Interviewer: The target is a MarR family protein from Weissella: MTNREELFMTAYMDVVEKFMQLNRRAVTTQFQDYKHAEVETVALVGQLDQPNVTELAEATGMTRGGVTKLMNKLVEKDLVVAFQKPANKKERYFRLTESGEELNRRHEALHNDIYARDEAIFATLSDTELNQMLAFAQTLTDHFDDRLQQDKD

The starting design is a 63-residue minibinder: DLFKFIYRSMDFTQGFLDLAEEEEENDDDDEPYFTKEQTDKLKAILFVLMGIYFIILLIKRKK

Backbone model:
């Protein structure tokens, strides 16, 4: 007994994995000396503006020890600087170095290239293909909406 | 822009999921970056974001 549902889910999971591999390759090619998480954490430090360990743990979902371990590696690589504020001497705060700021600019440039890559891929789909995908999505949405309504009753 | 926000969210989530999975493979005794529960949550978030991302791209093409 062949299950077309299993084949579909397997194909979808394969697409997800291929997309993850493609993005991982783009990051590692552009940032050969850094792990993907390091590049994302540097961006987060810039975004949060001088975060402490608690704020980074909340934003990343990492354990506090995990944040400390990662941030120590970023300090070693001269991407961030650790400091204390007089108001909170129990926490380490972080800010970007000039190298960290440059890394962020390169990261944003890569994002723009990826946006164009993926839009171009989807531009090749026919209207028929698109409408079939949208119809399937609507069917699933209707099904789950029905189940959610039943659970409230 | 919702499309760019969703992609940035996927990129962020993937970066930390890769870190979590690398730690599991090394069987490191050092303090972990993520608990097992947190790693499973990252996987679920990425899966959902990927679905949203592809739907948004399809909608943008139609316009």
């Amino acid at each position: 007994m062949t299950n077309r549902e299993e084949l579909f889910m397997t194909a979808y999971m394969d697409v997800v994995e291929k997309f993850m591999q493609l993005n991982r390759r783009a990051v590692t090619t552009q940032f050969q000396d850094y792990k993907h998480a390091e590049v994302e954490t540097v961006a987060l430090v810039g975004q949060l503006d001088q975060p402490n360990v608690t704020e980074l743990a909340e934003a990343t979902g990492m354990t506090r020890g995990g944040v400390t371990k990662l941030m120590n590696k970023l300090v070693e690589k001269d991407l961030v600087v650790a400091f204390q504020k007089p108001a909170n001497k129990k926490e380490r705060y972080f800010r970007l170095t000039e190298s960290g700021e440059e890394l962020n600019r390169r990261h944003e440039a890569l994002h723009n290239d990826i946006y164009a890559r993926d839009e171009a891929i989807f531009a090749t789909l026919s209207d028929t293909e698109l409408n079939q995908m949208l119809a399937f999505a609507q069917t699933l949405t209707d099904h789950f909406d029905d189940r959610l309504q039943q659970d409230k009753d | 822009d919702l499309f760019k926000f969703i992609y940035r969210s996927m990129d962020f989530t993937q970066g930390f999921l890769d870190l979590a999975e690398e730690e599991e493979e090394n069987d490191d005794d050092d303090e972990p970056y993520f608990t097992k529960e947190q790693t499973d949550k990252l996987k679920a978030i990425l899966f959902v974001l990927m679905g949203i991302y592809f739907i948004i791209l399809l909608i943008k093409r139609k316009k």

Where do they meet?

Designer: The binder has two helices joined by a loop. Its first helix lies against target His36, Glu40 and Tyr115, its loop follows target Gly61 to Lys73, and its second helix runs from target Tyr12 and Phe19 toward Phe122. All structures and binding changes here come from computational prediction, with nothing measured.

Interviewer: Each round edits the best design so far, the parent sequence. Is the Glu31→Ala variant predicted to bind less well than that?

Designer: No, about as well, so the parent sequence stays. Either loop residue rests on target Gly65 and hydrogen-bonds to Lys69 through its backbone, which suggests the acidic side chain adds little.

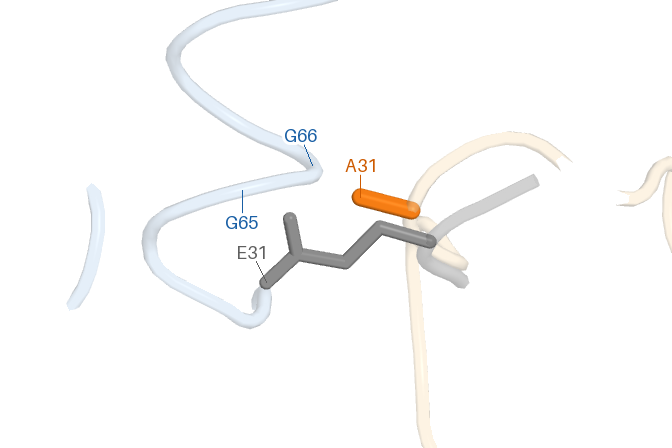
Glu31→Ala near target Gly65 and Gly66, with the old side chain gray, the new one orange and target residues blue. Only one of the repeated predictions is pictured each time, with dashes for its possible hydrogen bonds; the text follows the consensus of the predictions, so the two can differ.

Interviewer: Might Leu57→Tyr be expected to bind more poorly?

Designer: Yes, poorer binding is expected. In the second helix, leucine fits against target Asp118, Glu119 and Phe122. Tyrosine meets target Val15 instead, and binder Tyr53 loses its hydrogen bond to target Asp118. The ring may be too bulky for leucine's place.

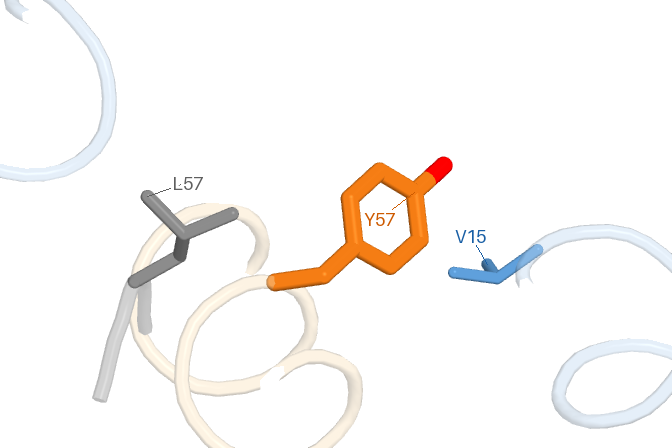
Leu57→Tyr beside target Val15, with the old binder laid onto the new pose.

Interviewer: Say we engineer in Phe34→Met/Tyr53→Arg. Gain, loss, or no real change?

Designer: A large predicted loss, with no reliable placement of the binder. In the parent sequence, loop residue Phe34 covers target Gly61 and Met62, while binder Tyr53 touches target Phe19 and hydrogen-bonds to Asp118. Losing either ring could be responsible.

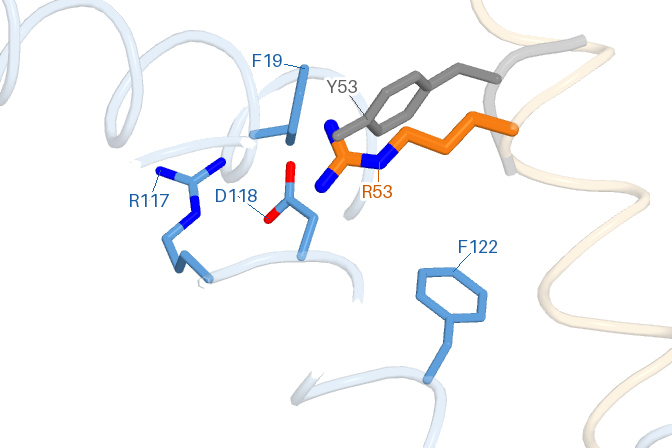
Tyr53→Arg laid onto the earlier pose, near target Phe19, Arg117, Asp118 and Phe122.

Interviewer: In the model, does Asp18→Glu/Phe34→Ser/Gln38→Ala/Met50→Arg tighten or loosen the complex?

Designer: It loosens the modelled complex greatly, leaving the pose uncertain. Binder Asp18 normally pairs with target Arg24, and binder Phe34 and Gln38 hold target Gly61. Arginine at 50 brings a charge to where methionine meets hydrophobic target Val16 and Phe19. That is plausibly costly, but no edit is isolated.

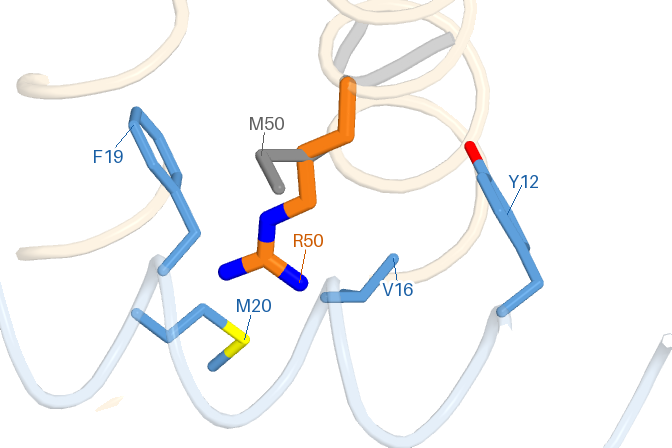
Met50→Arg laid onto the earlier pose, near target Tyr12, Val16, Phe19 and Met20.

Interviewer: Give a verdict on Met10→Val/Leu57→Phe: tighter, looser, or the same?

Designer: Looser, by prediction. In the first helix, valine hardly reaches target Phe19, which methionine lies against. Phenylalanine keeps leucine's partners and adds target Tyr115, but binder Tyr7 loses that same residue. Short reach at 10 or crowding at 57 could explain it.

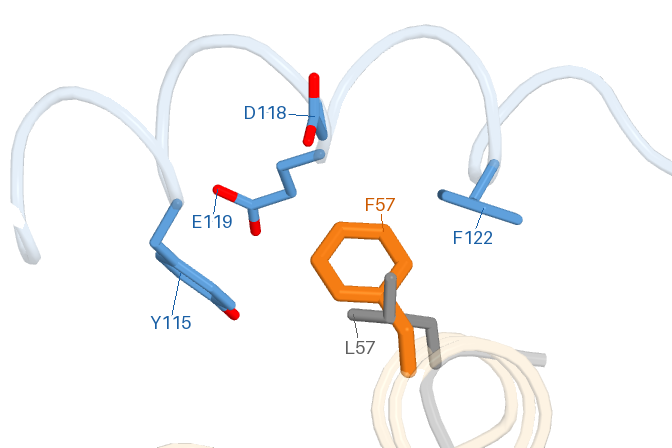
Leu57→Phe among target Tyr115, Asp118, Glu119 and Phe122.

Interviewer: What's the likely effect of Met50→Thr?

Designer: A predicted gain, and it joins the parent sequence. Threonine keeps the second helix against target Val16 and Phe19 and adds Met20, while binder Lys60 settles onto target Glu119. A compact side chain may seat this helix better, although some contacts elsewhere disappear.

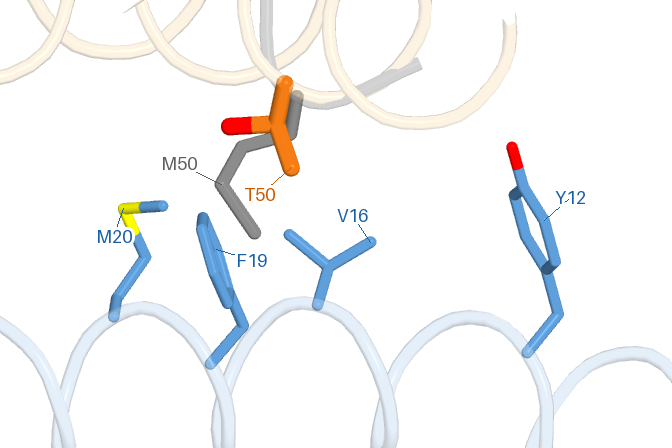
Met50→Thr beside target Tyr12, Val16, Phe19 and Met20.

Interviewer: Does Pro32→Glu/Tyr33→Gly bind less well than this new parent sequence?

Designer: Yes, far less well in the prediction, which finds no dependable pose. Both original loop residues hydrogen-bond through their backbones to target Thr63. The tyrosine also lies across target Met62, Gly66, Lys69 and Leu70 and bonds to Lys73. Removing both its ring and proline's stiffness probably unsettles the loop.

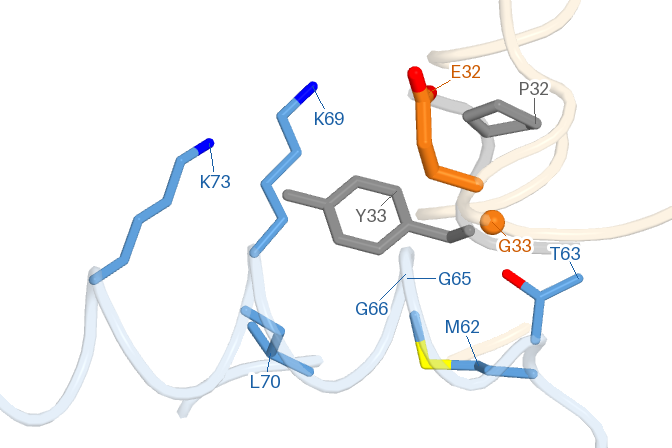
Pro32→Glu/Tyr33→Gly near target Met62, Thr63, Lys69, Leu70 and Lys73.

Interviewer: Might Lys4→Val/Asp18→Glu bind more poorly?

Designer: Yes, much poorer binding is expected. Valine still touches target Tyr115, and glutamate keeps the salt bridge to target Arg24 while adding a hydrogen bond to His36, so these first-helix contacts don't explain it. Farther away, binder Lys60 and Arg61 lose their salt bridges, which may contribute.

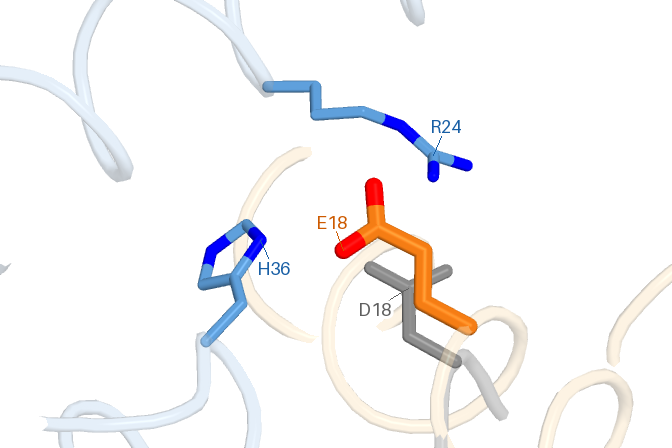
Asp18→Glu beside target Arg24 and His36.

Interviewer: Suppose we introduce Arg8→Tyr/Glu31→Trp. Gain, loss, or no real change?

Designer: A large computed loss, and the binder's position becomes unclear. Tyrosine cannot replace arginine's salt bridge to target Glu108, and tryptophan may crowd the loop near target Lys69, where small alanine is tolerated. The two effects can't be separated.

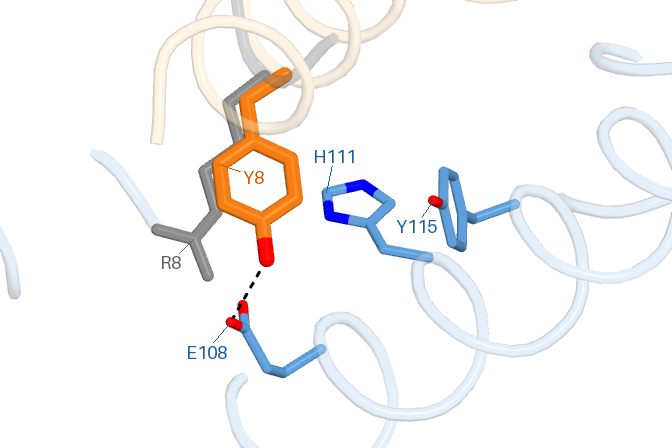
Arg8→Tyr near target Glu108, His111 and Tyr115.

Interviewer: Does Phe16→Leu tighten or loosen the modelled complex?

Designer: It loosens it sharply in the model. This first-helix ring spans target Ala37, Glu40, Thr41, Thr60 and Met62, and of those leucine reaches only Thr60. Being hydrophobic apparently isn't enough, since the pocket seems to need the ring's breadth.

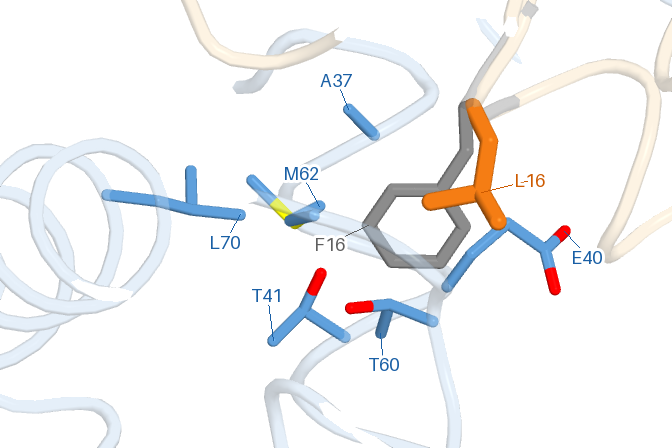
Phe16→Leu among target Ala37, Glu40, Thr41, Thr60, Met62 and Leu70.

Interviewer: Your verdict on Met10→Tyr/Asp11→Ser/Asp18→Glu/Lys62→Ala: tighter, looser, or the same?

Designer: Tighter, as modelled, and all four edits carry forward. Binder Asp11 puts a negative charge beside target Glu40, whereas serine hydrogen-bonds to it and keeps bonds to target His36 and His111. Tyrosine at 10 retains target Phe19 and adds Asn23. Glutamate preserves the bridge to target Arg24, and alanine touches target Leu130 where lysine has no stable partner. Relief of charge repulsion is a plausible reason, but the credit belongs to the group.

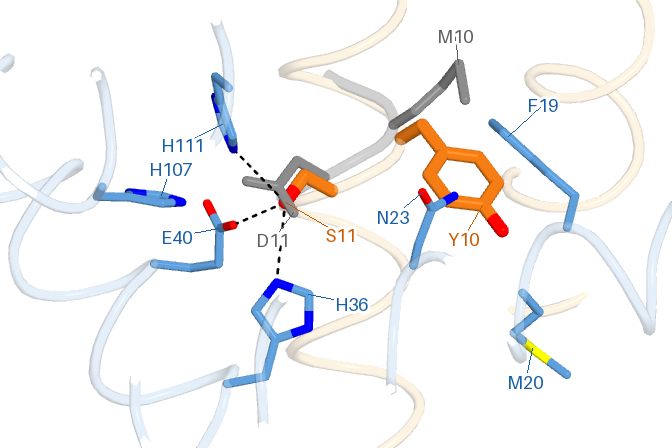
Met10→Tyr/Asp11→Ser near target Phe19, Asn23, His36, Glu40 and His111.

Interviewer: What's the likely effect of Glu31→Asp/Phe54→Tyr?

Designer: A predicted loss in binding. Aspartate keeps the loop's backbone bond to target Lys69. In the second helix, tyrosine retains target Phe19 and Phe122 but loses Val15. Its hydroxyl may suit this oily patch poorly, though the loop edit could also matter.

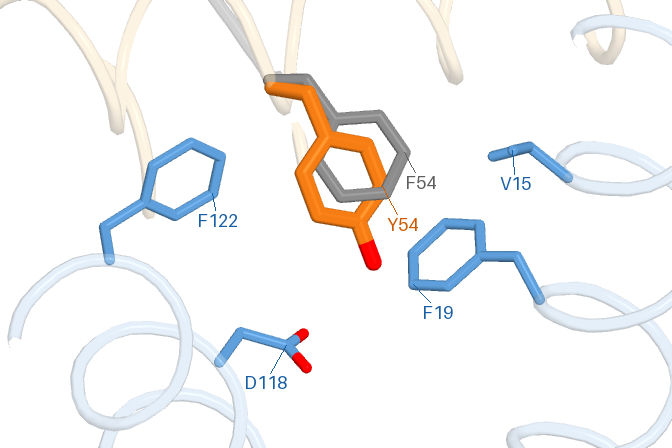
Phe54→Tyr among target Val15, Phe19, Asp118 and Phe122.

Interviewer: Does the Gly51→Phe variant bind less well than the parent sequence?

Designer: No, about as well by prediction, so glycine stays. The ring rests on target Tyr12, which glycine only grazes. An added contact evidently need not improve an interface.

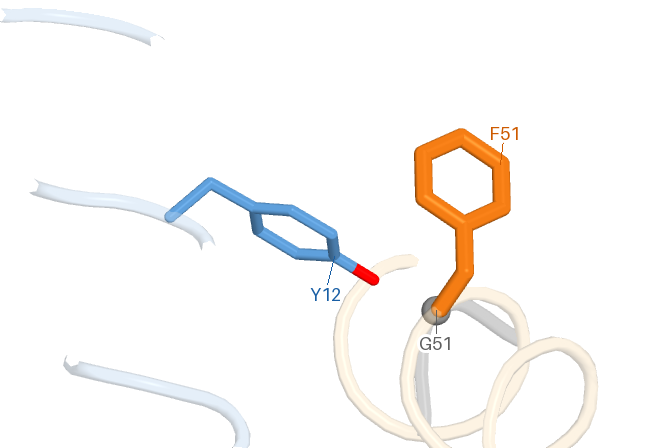
Gly51→Phe beside target Tyr12.

Interviewer: Would you expect Lys60→Thr to bind more poorly?

Designer: Yes, poorer binding is expected. Late in the second helix, lysine lies along target Glu119 and forms a salt bridge with it. Threonine makes no lasting contact, probably because it lacks both reach and charge.

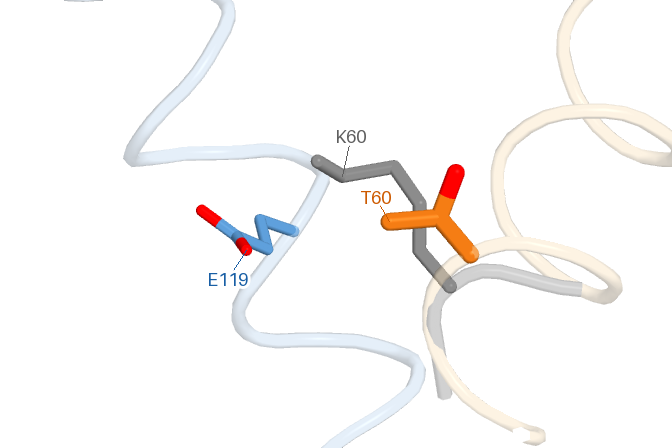
Lys60→Thr beside target Glu119.

Interviewer: Say we put in Ala62→Ile. Gain, loss, or no real change?

Designer: A predicted loss. Alanine touches target Leu130, but isoleucine finds no consistent partner, and binder Phe54 loses target Phe122. The branched side chain may shift how the helix end sits.

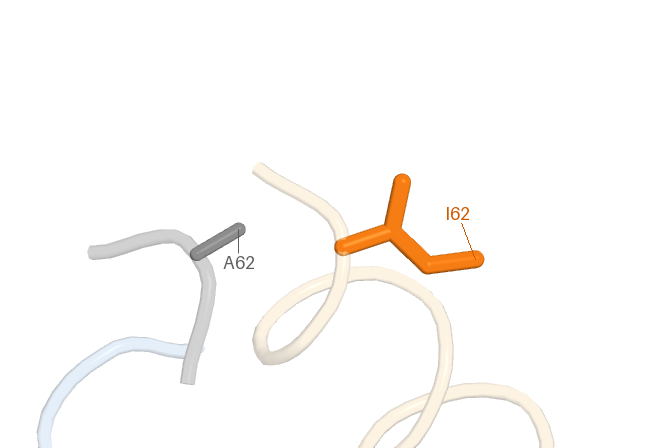
Ala62→Ile with the old binder laid onto the new pose and no target residue close enough to draw.

Interviewer: In the model, does Arg8→Tyr/Phe16→Gln/Gln38→His/Phe54→Met tighten or loosen the complex?

Designer: It loosens the modelled complex. Tyrosine trades the salt bridge to target Glu108 for contact with His111. Glutamine at 16 gives up the ring's broad packing for a hydrogen bond to target Thr60's backbone. Histidine touches target Gly61 without the former hydrogen bond, and methionine loses target Val15. The leucine round makes position 16 a suspect, though any of these could contribute.

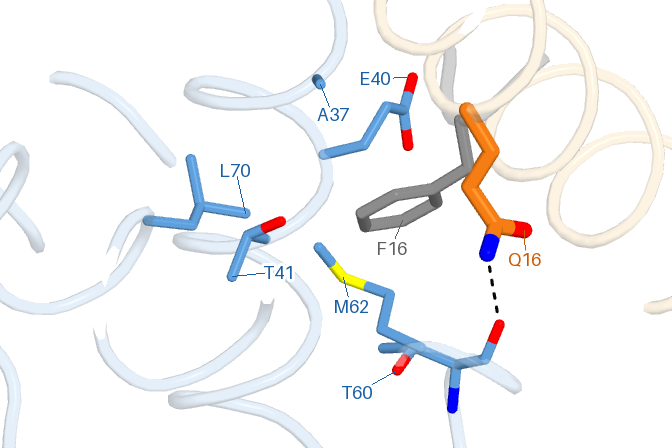
Phe16→Gln among target Ala37, Glu40, Thr41, Thr60, Met62 and Leu70.

Interviewer: And Phe3→Leu/Phe12→Leu: tighter, looser, or the same?

Designer: Tighter in the prediction, and both enter the parent sequence. Leucine at 3 only brushes the ring's former partners, target Tyr115 and Glu119. At 12, contact moves from target Leu44 and Thr60 to Glu40. These contacts don't explain a gain, though smaller first-helix side chains might let the binder settle, as its Thr50 regains target Phe19.

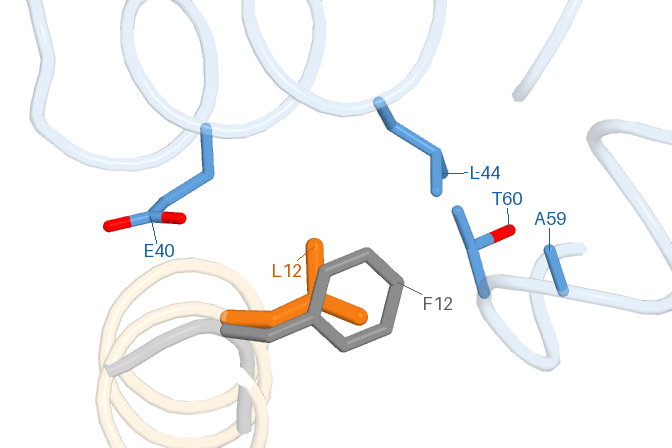
Phe12→Leu near target Glu40, Leu44, Ala59 and Thr60.

Interviewer: What's the likely effect of Phe47→Val/Lys60→Arg?

Designer: No real change is predicted, so neither is kept. In the second helix, valine loses target Val16, retains Tyr12 and Met13, and adds a backbone hydrogen bond to Tyr12. Arginine preserves the salt bridge to target Glu119, suggesting that either long, positive side chain serves.

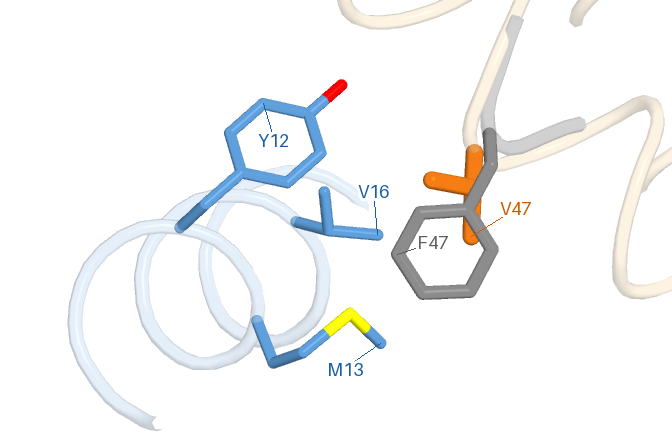
Phe47→Val beside target Tyr12, Met13 and Val16.

Interviewer: Does Phe47→Val alone bind less well than the parent sequence?

Designer: No, about as well in the model, and the parent sequence stands. Valine loses target Met13 and Val16 but keeps Tyr12, again with the backbone bond. This ring appears dispensable.

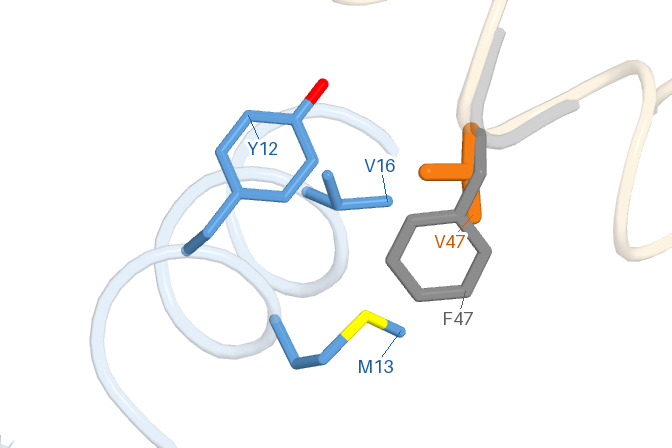
Phe47→Val on its own, near target Tyr12, Met13 and Val16.

Interviewer: Which design comes out best overall?

Designer: The one carrying Phe3→Leu/Met10→Tyr/Asp11→Ser/Phe12→Leu/Asp18→Glu/Met50→Thr/Lys62→Ala: DLLKFIYRSYSLTQGFLELAEEEEENDDDDEPYFTKEQTDKLKAILFVLTGIYFIILLIKRAK

It is predicted to bind far better than the starting design, with a confidently modelled interface.

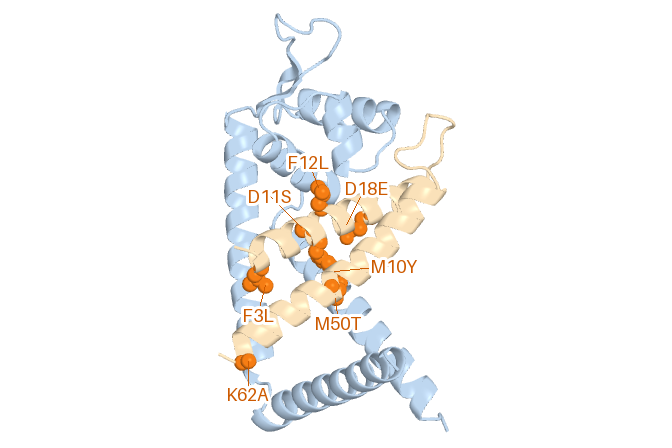
The final complex, with the target pale blue, the binder pale orange and side chains that differ from the start as orange spheres.

Interviewer: So what does this target want from a binder?

Designer: In the binder's first helix, the predictions favor a broad ring at 16, between target Ala37, Thr60 and Met62. They also favor small, neutral Ser11 facing target Glu40, aromatic Tyr10 against target Phe19, and leucines at 3 and 12, though these gains come only in combinations.

In the second helix, they favor compact Thr50 near target Phe19, Leu57 against target Phe122, a long positive side chain at 60 for target Glu119, and alanine over isoleucine at 62. Combined edits also argue for keeping binder Arg8, Phe54 and the loop's Pro32, Tyr33 and Phe34. Binder positions 31, 47 and 51 tolerate some change.

The predictions discourage removing the ring at 16, the charge at 60 or the loop's aromatics, and placing rings at 57. Less certainly, they discourage an acid beside target Glu40 and a charge against the hydrophobic patch around target Phe19.